Fitting an antibody to a bacterial HMA domain

How do you get a grip on a small protein surface that puts sulfur-rich side chains, charged groups and exposed backbone side by side? The first call for nonpolar company, while the others need polar partners to replace the water they lose. That is the problem posed by our target, a bacterial HMA domain-containing protein. Every structure and every effect on binding that follows is computed rather than measured.

Here is the target: MEKITVKIEGMMCGMCEAHINDVIRRIYPKAKKLVVSRKRNEAAFVSDEPVDEETLRKSIAETGYTFVSYASEPYEKKGLFG

And here is the starting antibody Fv: VH: QVQLVQSGAEVKKPGSSVKVSCKASGYTFTDYFMNWVRQAPGQGLEWMGRVFPDSGMSDYAEKFKKRVTITADKSTSTAYMELSSLRSEDTAVYYCARGLHPGQAFDYWGQGTLVTVSS VL: EIVLTQSPDFQSVTPKEKVTITCSANSALLSMYWYQQKPDQSPKLWVHGTSKLESGVPSRFSGSGSGTDFTLTINSLEAEDAATYYCHHNYNGKFTFGGGTKVEIK

A model of the two together, with the target as the first chain:
Amino acid sequence: MEKITVKIEGMMCGMCEAHINDVIRRIYPKAKKLVVSRKRNEAAFVSDEPVDEETLRKSIAETGYTFVSYASEPYEKKGLFG
Amino acid sequence: QVQLVQSGAEVKKPGSSVKVSCKASGYTFTDYFMNWVRQAPGQGLEWMGRVFPDSGMSDYAEKFKKRVTITADKSTSTAYMELSSLRSEDTAVYYCARGLHPGQAFDYWGQGTLVTVSS
Amino acid sequence: EIVLTQSPDFQSVTPKEKVTITCSANSALLSMYWYQQKPDQSPKLWVHGTSKLESGVPSRFSGSGSGTDFTLTINSLEAEDAATYYCHHNYNGKFTFGGGTKVEIK
């Protein structure tokens, strides 16, 4: 699994978070832990599926907000021995 | 019903300024970007910039950045575009248009305001 | 910077014939928007999201394309379709229009 973090500027409207959420969900309907925060200028999620940075970048850039940066790092659920 | 009603036509001399208004009704004014687009006679559409009325945040096309100021008055649901240092090539119809998120389609347009710049 | 190139600049078409308008971008895009403008009128949003017709747009219109090449098609031209059509794209809060394609009835 990979944790994806995208930095986005210009999310100034009350509906901006929902719009970015919908864009990401359309591309990655199985995305987990998806959070869009205009106060932190970011969207973050966890994906079992491969994430294509260029597709995500273009999809966000076409919303009218500014795509600033992309980060991907390995993610593991906290294990339960049960 | 969404309506965008613009101020009337203006005739200006080179070097002066013009301020065009766009009064919005039929929707929550503070939830949508307001864009300004101009069209010189016989020419295509040219985006100038936009404002988000809730915060007052503006974006400008690089071509106009030094001469345009786009603002919004929340209390009157009115957006404004002011263009300074006018030249003859600024003669155009100026439109306001609402930007829809996501994708920023311009779904409603004002009727246009003709600004004529002549000596 | 995204640059949109429309072609043709102008076409005169016999009624009921097919009209094809193309919009080419200098880099690959995910979507395209189209506006119709009649003389002395404001532009109208006509197609959004490449292929989604706005309410009231006749079904003889269709939008398609991907990558660098997008098309607006009028299957069978009617007199009321004579207008100038503009493609439009938004990238990182910067907006670009194509140069327009004027369609006339022959």
């Amino acid at each position: 699994m990979e944790k994806i973090t995208v930095k986005i500027e210009g999310m100034m409207c009350g509906m901006c978070e929902a719009h970015i959420n919908d864009v990401i969900r359309r591309i990655y309907p199985k995305a987990k832990k998806l959070v869009v925060s205009r106060k932190r200028n970011e969207a973050a999620f966890v994906s079992d599926e491969p994430v294509d940075e260029e597709t995500l970048r273009k999809s966000i850039a076409e919303t009218g907000y500014t795509f600033v940066s992309y980060a991907s790092e390995p993610y593991e659920k906290k294990g339960l021995f049960g | 019903q969404v309506q965008l009603v613009q101020s009337g036509a203006e005739v200006k001399k080179p070097g002066s300024s013009v301020k065009v208004s766009c009064k919005a009704s039929g929707y929550t004014f503070t939830d949508y970007f307001m864009n300004w687009v101009r069209q010189a006679p016989g020419q295509g559409l040219e985006w100038m910039g936009r404002v988000f009325p809730d915060s007052g945040m503006s974006d400008y096309a690089e071509k106009f950045k030094k001469r345009v100021t786009i603002t919004a008055d929340k209390s009157t649901s009115t957006a404004y575009m002011e263009l300074s240092s006018l030249r003859s090539e600024d003669t155009a119809v100026y439109y306001c248009a609402r930007g829809l998120h996501p994708g920023q389609a311009f779904d409603y347009w004002g009727q246009g305001t003709l600004v004529t710049v002549s000596s | 910077e995204i640059v949109l190139t429309q072609s043709p600049d102008f076409q005169s078409v016999t009624p009921k014939e097919k009209v094809t308008i193309t919009c080419s971008a200098n880099s690959a895009l995910l979507s395209m928007y189209w506006y119709q403008q009649k003389p002395d009128q404001s532009p109208k949003l006509w197609v959004h999201g490449t292929s989604k017709l706005e309410s009231g747009v006749p079904s003889r219109f269709s939008g398609s394309g991907s990558g660098t090449d997008f098309t607006l098609t009028i299957n069978s031209l009617e007199a009321e379709d004579a207008a100038t059509y503009y493609c439009h794209h938004n990238y990182n809060g910067k907006f670009t229009f194509g140069g327009g394609t004027k369609v006339e009835i022959k």

Numbering runs sequentially along each chain. Antibody residues always carry the label heavy or light, and unlabelled residues are the target's.

At the outset, the heavy chain rests against M12, H19, T63 and Y65. The light chain follows the helix from K58 to E62 and reaches the strand at T66 and F67. Each candidate is built on the best design so far, which we call the working design, and is compared with it.

We begin with heavy F33->Y, heavy H101->F and light N90->V, which together are predicted to favor binding. In CDR-H3, heavy H101 lies against H19 and Y65 and hydrogen-bonds to the latter, whereas the phenylalanine meets C13, M15 and C16. A nonpolar ring plausibly suits those sulfur-bearing neighbors. Heavy Y33, in CDR-H1, grazes G10 and M12, where its predecessor has no lasting contact. Light V90, in CDR-L3, trades a hydrogen bond to the E62 backbone for packing against E62 and G64, and light S31 also loses a bond to E62. We cannot divide the credit, and all three substitutions go forward.

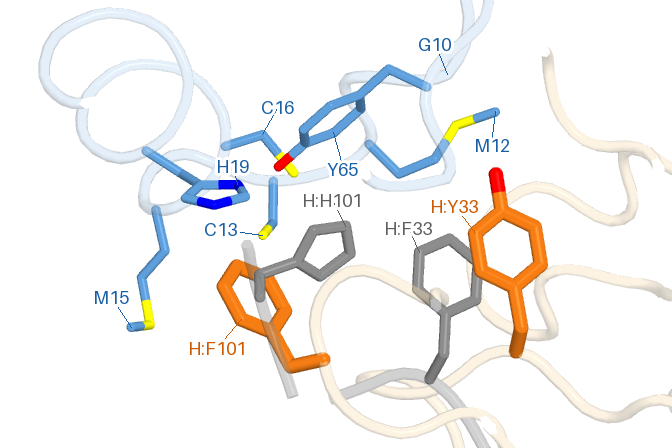
Heavy H101->F and heavy F33->Y with G10, M12, C13, M15, C16, H19 and Y65, showing old side chains in gray, new ones in orange and target residues in blue. Dashes in these pictures mark polar contacts in a single prediction; some don't hold up in repeat predictions, and the text doesn't count them.

The variant with heavy G99->A and light S31->Y is thought to be better able to bind. Heavy position 99, in CDR-H3, stays clear of the target, and light position 31, in CDR-L1, keeps the same backbone hydrogen bond to E62. The contacts leave this gain unexplained. Both substitutions join the working design.

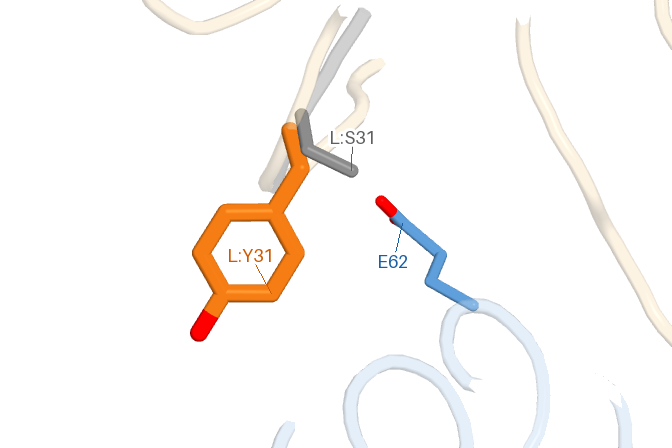
Light S31->Y beside target E62.

When you put in heavy F101->H, light L29->V and light N92->G, predicted affinity falls sharply. No reliable bound arrangement emerges, so we can only ask what is removed. Heavy F101 covers M15 and H19, and light L29 merely brushes K58 and E62. Light N92, in CDR-L3, bonds through its backbone to A61 and T66 and through its side chain to the F67 backbone. Glycine cannot supply that last bond, which makes it a suspect, though not a proven one. The working design stands.

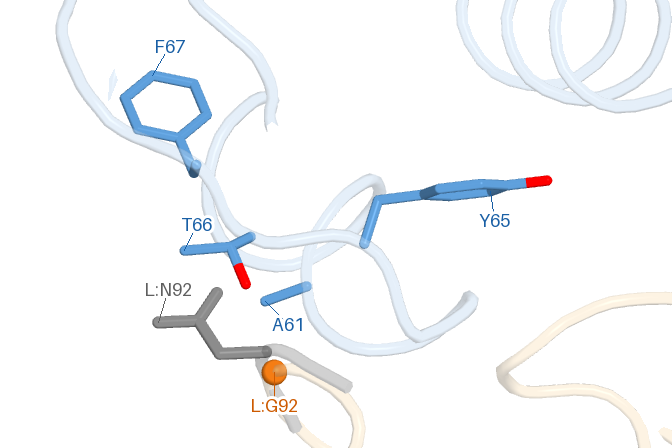
Light N92->G with target A61, Y65, T66 and F67.

Our model suggests that heavy G103->T, on its own, hinders recognition. This CDR-H3 glycine makes a backbone-to-backbone hydrogen bond with T63, while the threonine only skims E62 and T63. Heavy P102 also comes off Y65, although light Y31 picks up a bond to R26. Perhaps the loop, as it stands, cannot seat a branched side chain without shifting. We keep the glycine.

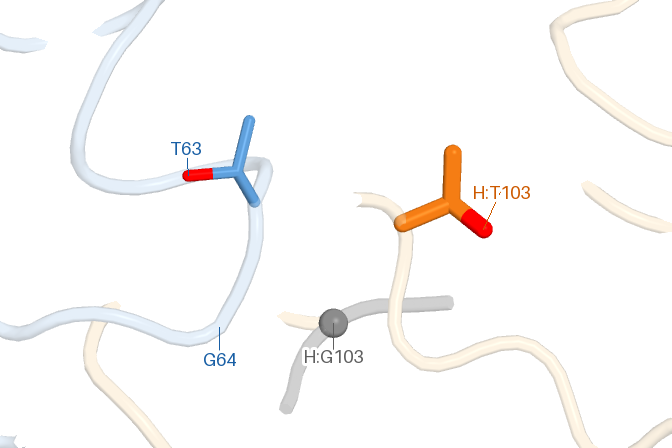
Heavy G103->T with target T63 and G64.

Combining heavy F52->L, light H89->K and light G93->V is predicted to disfavor binding strongly. The complex has no trustworthy pose. In the working design, heavy F52 of CDR-H2 covers M12 and C13, while in CDR-L3 light H89 leans on E62 and light G93 sits just beside A61, G64 and Y65. Losing a ring or crowding the glycine's space could each matter, and offering lysine near a glutamate does not rescue the set. We discard it.

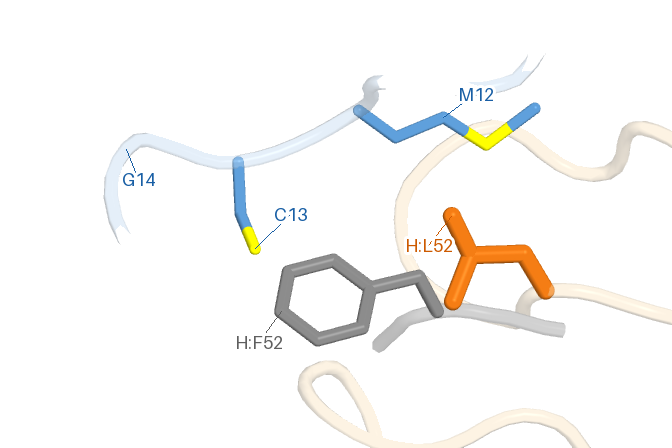
Heavy F52->L with target M12, C13 and G14.

The light F95->H variant is thought to leave the antibody better able to bind. Neither ring holds a contact with the target from this CDR-L3 position, so the effect seems indirect. Across the interface, heavy Y33 now hydrogen-bonds to the backbone of G10 and M12, something a phenylalanine side chain could not do. Light Y31 switches to bonding with the E62 backbone, and light V90 leaves E62. This becomes the working design.

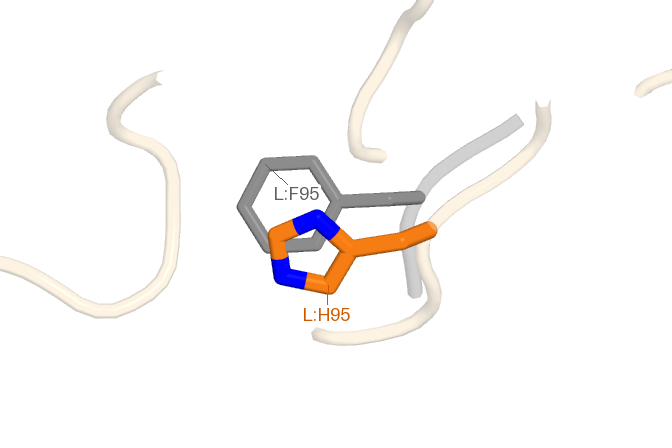
Light F95->H, with no target residue close enough to draw.

With heavy S58->F, heavy F101->Q and light N92->L in place, expected affinity drops steeply. The model cannot place the antibody with confidence. Heavy S58, in CDR-H2, has only a glancing contact with M12 to lose. But glutamine puts a polar amide where heavy F101 meets C13, M15 and H19, and leucine cannot reproduce the bond from light N92 to F67. Either could be costly, and none of the three is kept.

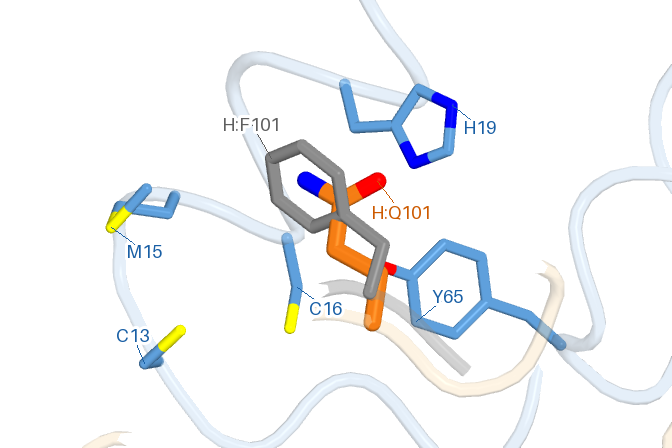
Heavy F101->Q with target C13, M15, C16, H19 and Y65.

Our model suggests that heavy S58->A with heavy G103->T greatly hinders recognition. Again there is no dependable pose. The serine lies at the fringe of M12, and the glycine holds the backbone bond to T63. Threonine has already fared poorly in this loop, but we cannot say how much the alanine adds. The working design is unchanged.

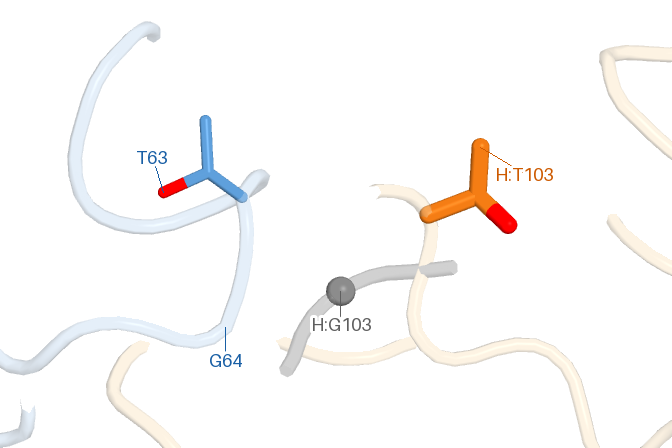
Heavy G103->T alongside target T63 and G64.

Heavy S58->A, light Y91->I and light G93->R together are predicted to weigh heavily against binding. The alanine still brushes M12, and the isoleucine, like the tyrosine, lies against A61 and E62. The arginine reaches G10 and Y65 and bonds to T66, but the glycine's backbone bond to G64 is gone. So are both bonds from heavy Y33 and the one from light N92 to T66. The long side chain may buy its contacts by unseating others. We pass over this candidate.

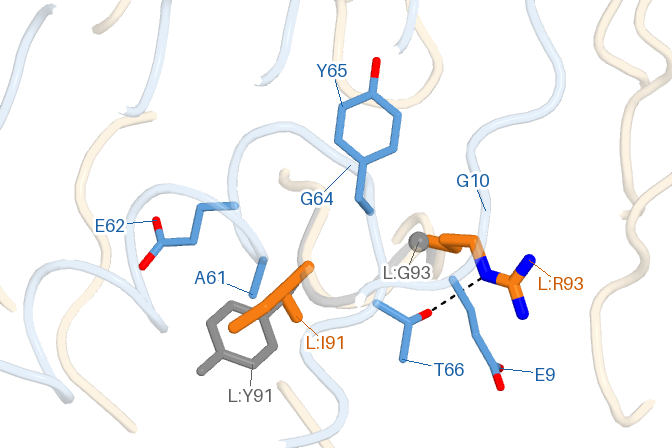
Light G93->R and light Y91->I with target E9, G10, A61, E62, G64, Y65 and T66.

The heavy P102->D variant is thought to be much less able to bind. The CDR-H3 proline rests on G64 and Y65, whereas the aspartate lies against H19. Heavy Y33 loses its bond to M12 and its packing on M12 and C13, and gains elsewhere, including a bond from heavy R50 to G64, fail to compensate. A rigid, nonpolar ring probably suits this spot better than a charge that is costly to bury. Proline stays.

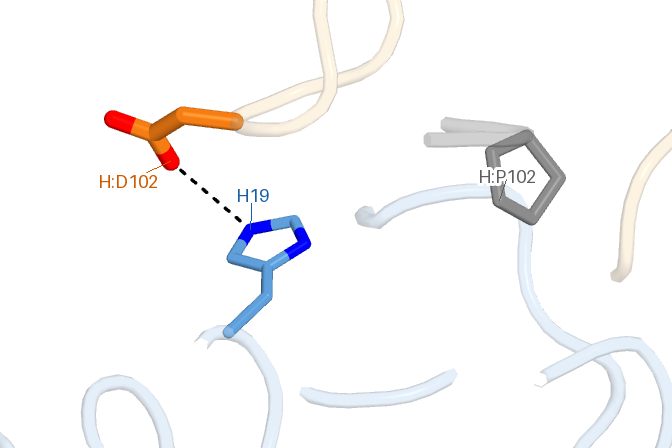
Heavy P102->D near target H19, with the old binder laid onto the new pose.

When you put light K52->N into the antibody, predicted affinity roughly holds. Neither side chain engages the target from this CDR-L2 position, so the charge seems to matter little. We keep the lysine.

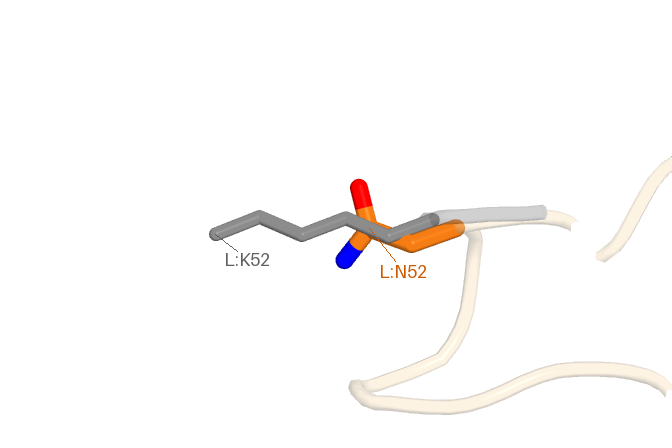
Light K52->N, with no target residue near enough to appear.

Our model suggests that heavy G103->T, heavy Q104->G and heavy A105->R together enhance recognition. This time the threonine keeps the backbone bond to T63 and packs against that residue too. Heavy positions 104 and 105 have no steady target contact before or after. Light L30 gains S59 and light V90 gains G64, while light H89 loses a bond to E62 and light Y31 goes back to bonding it through its own backbone. Perhaps the neighboring glycine restores flexibility that the threonine takes away, though the arginine may also contribute. All three enter the working design.

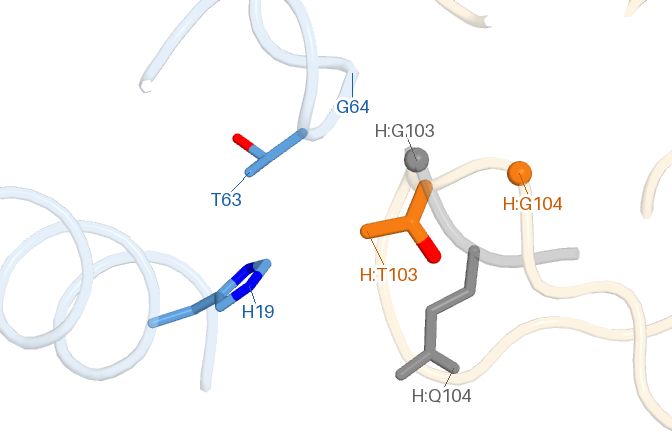
Heavy G103->T and heavy Q104->G with target H19, T63 and G64.

Pairing heavy Y33->V with light N92->I is predicted to disfavor binding severely. No convincing complex forms in the model. Valine lacks both the ring that covers M12 and C13 and the hydroxyl that bonds to the G10 and M12 backbone. Isoleucine has no amide to offer F67. With two polar anchors removed at once, we cannot blame either alone, and we retain both.

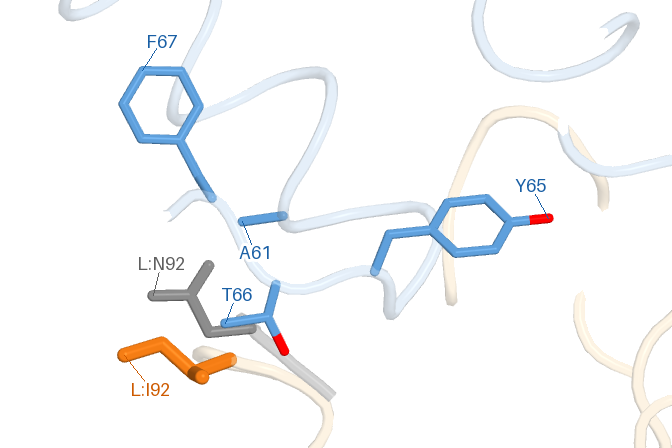
Light N92->I with target A61, Y65, T66 and F67.

The variant carrying heavy F52->G, heavy L100->H and light Y33->R is thought to be far less able to bind. Where heavy F52 covers M12 and C13, glycine scarcely reaches M12, and heavy position 100 loses its faint touch on C13. Light R33 turns a marginal contact with E62 into a bond to its backbone. Heavy D31 and heavy F101 pick up C13 and Y65, respectively, but heavy Y33 loses C13 and both its hydrogen bonds. The two rings may support each other on this loop, so that removing one unsettles the other. The working design stands.

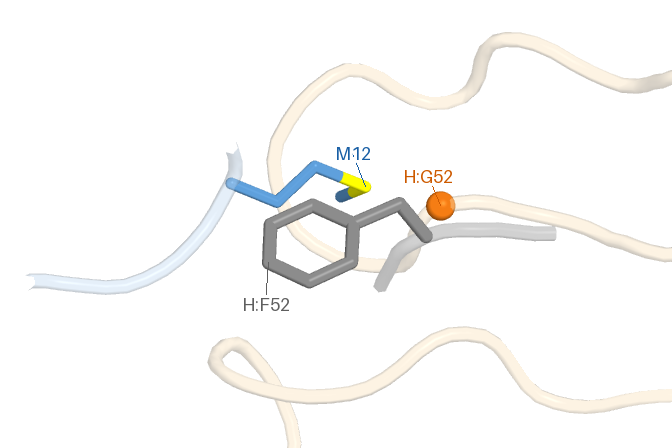
Heavy F52->G near target M12, with the old binder laid onto the new pose.

When you introduce heavy M57->V, heavy L100->F and light Y31->R, expected affinity stays about level. Valine packs against M12 just as methionine does. Phenylalanine settles on M15, where leucine only grazes C13, and arginine keeps the backbone bond to E62 while adding packing there. These positions appear tolerant, unless gains and losses cancel. We adopt none of the three.

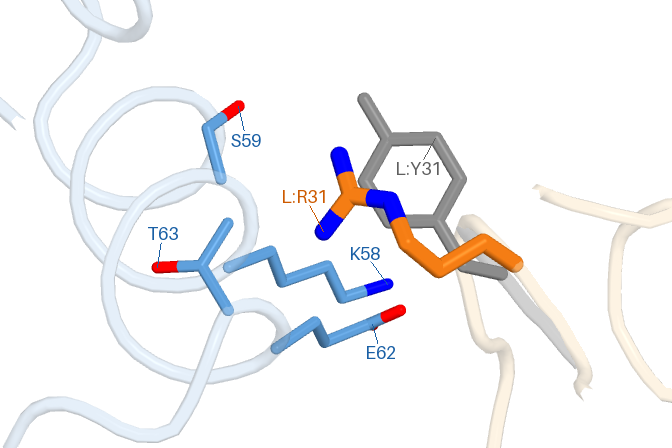
Light Y31->R with target K58, S59, E62 and T63.

The best design overall is therefore the one completed by the changes at heavy positions 103 to 105. It carries heavy F33->Y, G99->A, H101->F, G103->T, Q104->G and A105->R, with light S31->Y, N90->V and F95->H. It is predicted to bind far better than the start, through a confidently modelled interface.

Here is its sequence: VH: QVQLVQSGAEVKKPGSSVKVSCKASGYTFTDYYMNWVRQAPGQGLEWMGRVFPDSGMSDYAEKFKKRVTITADKSTSTAYMELSSLRSEDTAVYYCARALFPTGRFDYWGQGTLVTVSS VL: EIVLTQSPDFQSVTPKEKVTITCSANSALLYMYWYQQKPDQSPKLWVHGTSKLESGVPSRFSGSGSGTDFTLTINSLEAEDAATYYCHHVYNGKHTFGGGTKVEIK

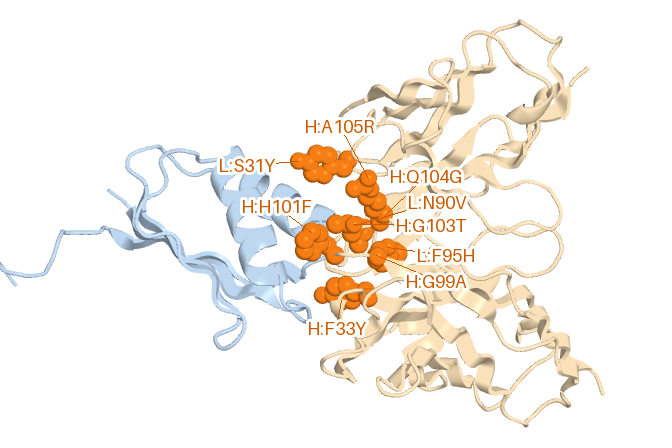
The whole final complex, with the target in pale blue, the binder in pale orange and side chains that differ from the start as orange spheres.

So what does this target want? Over the sulfur-rich patch of M12, C13 and M15, the predictions favor aromatic rings: heavy F52, heavy F101 and heavy Y33, whose hydroxyl also finds exposed backbone. Against G64 and Y65 they favor heavy P102. At T63 they favor a backbone bond from heavy position 103, with threonine helping only in the company of heavy G104 and heavy R105.

On the light chain, they favor light L30 and light Y91 lying along the helix, backbone bonds from CDR-L1 to K58 and E62, the amide of light N92 facing F67, and a glycine at light position 93 beside G64. Light H95 helps without touching the target. The predictions argue against aspartate at heavy position 102 and, less certainly because those substitutions come in groups, against shrinking the heavy-chain rings, making heavy position 101 polar, replacing light N92 or enlarging light G93.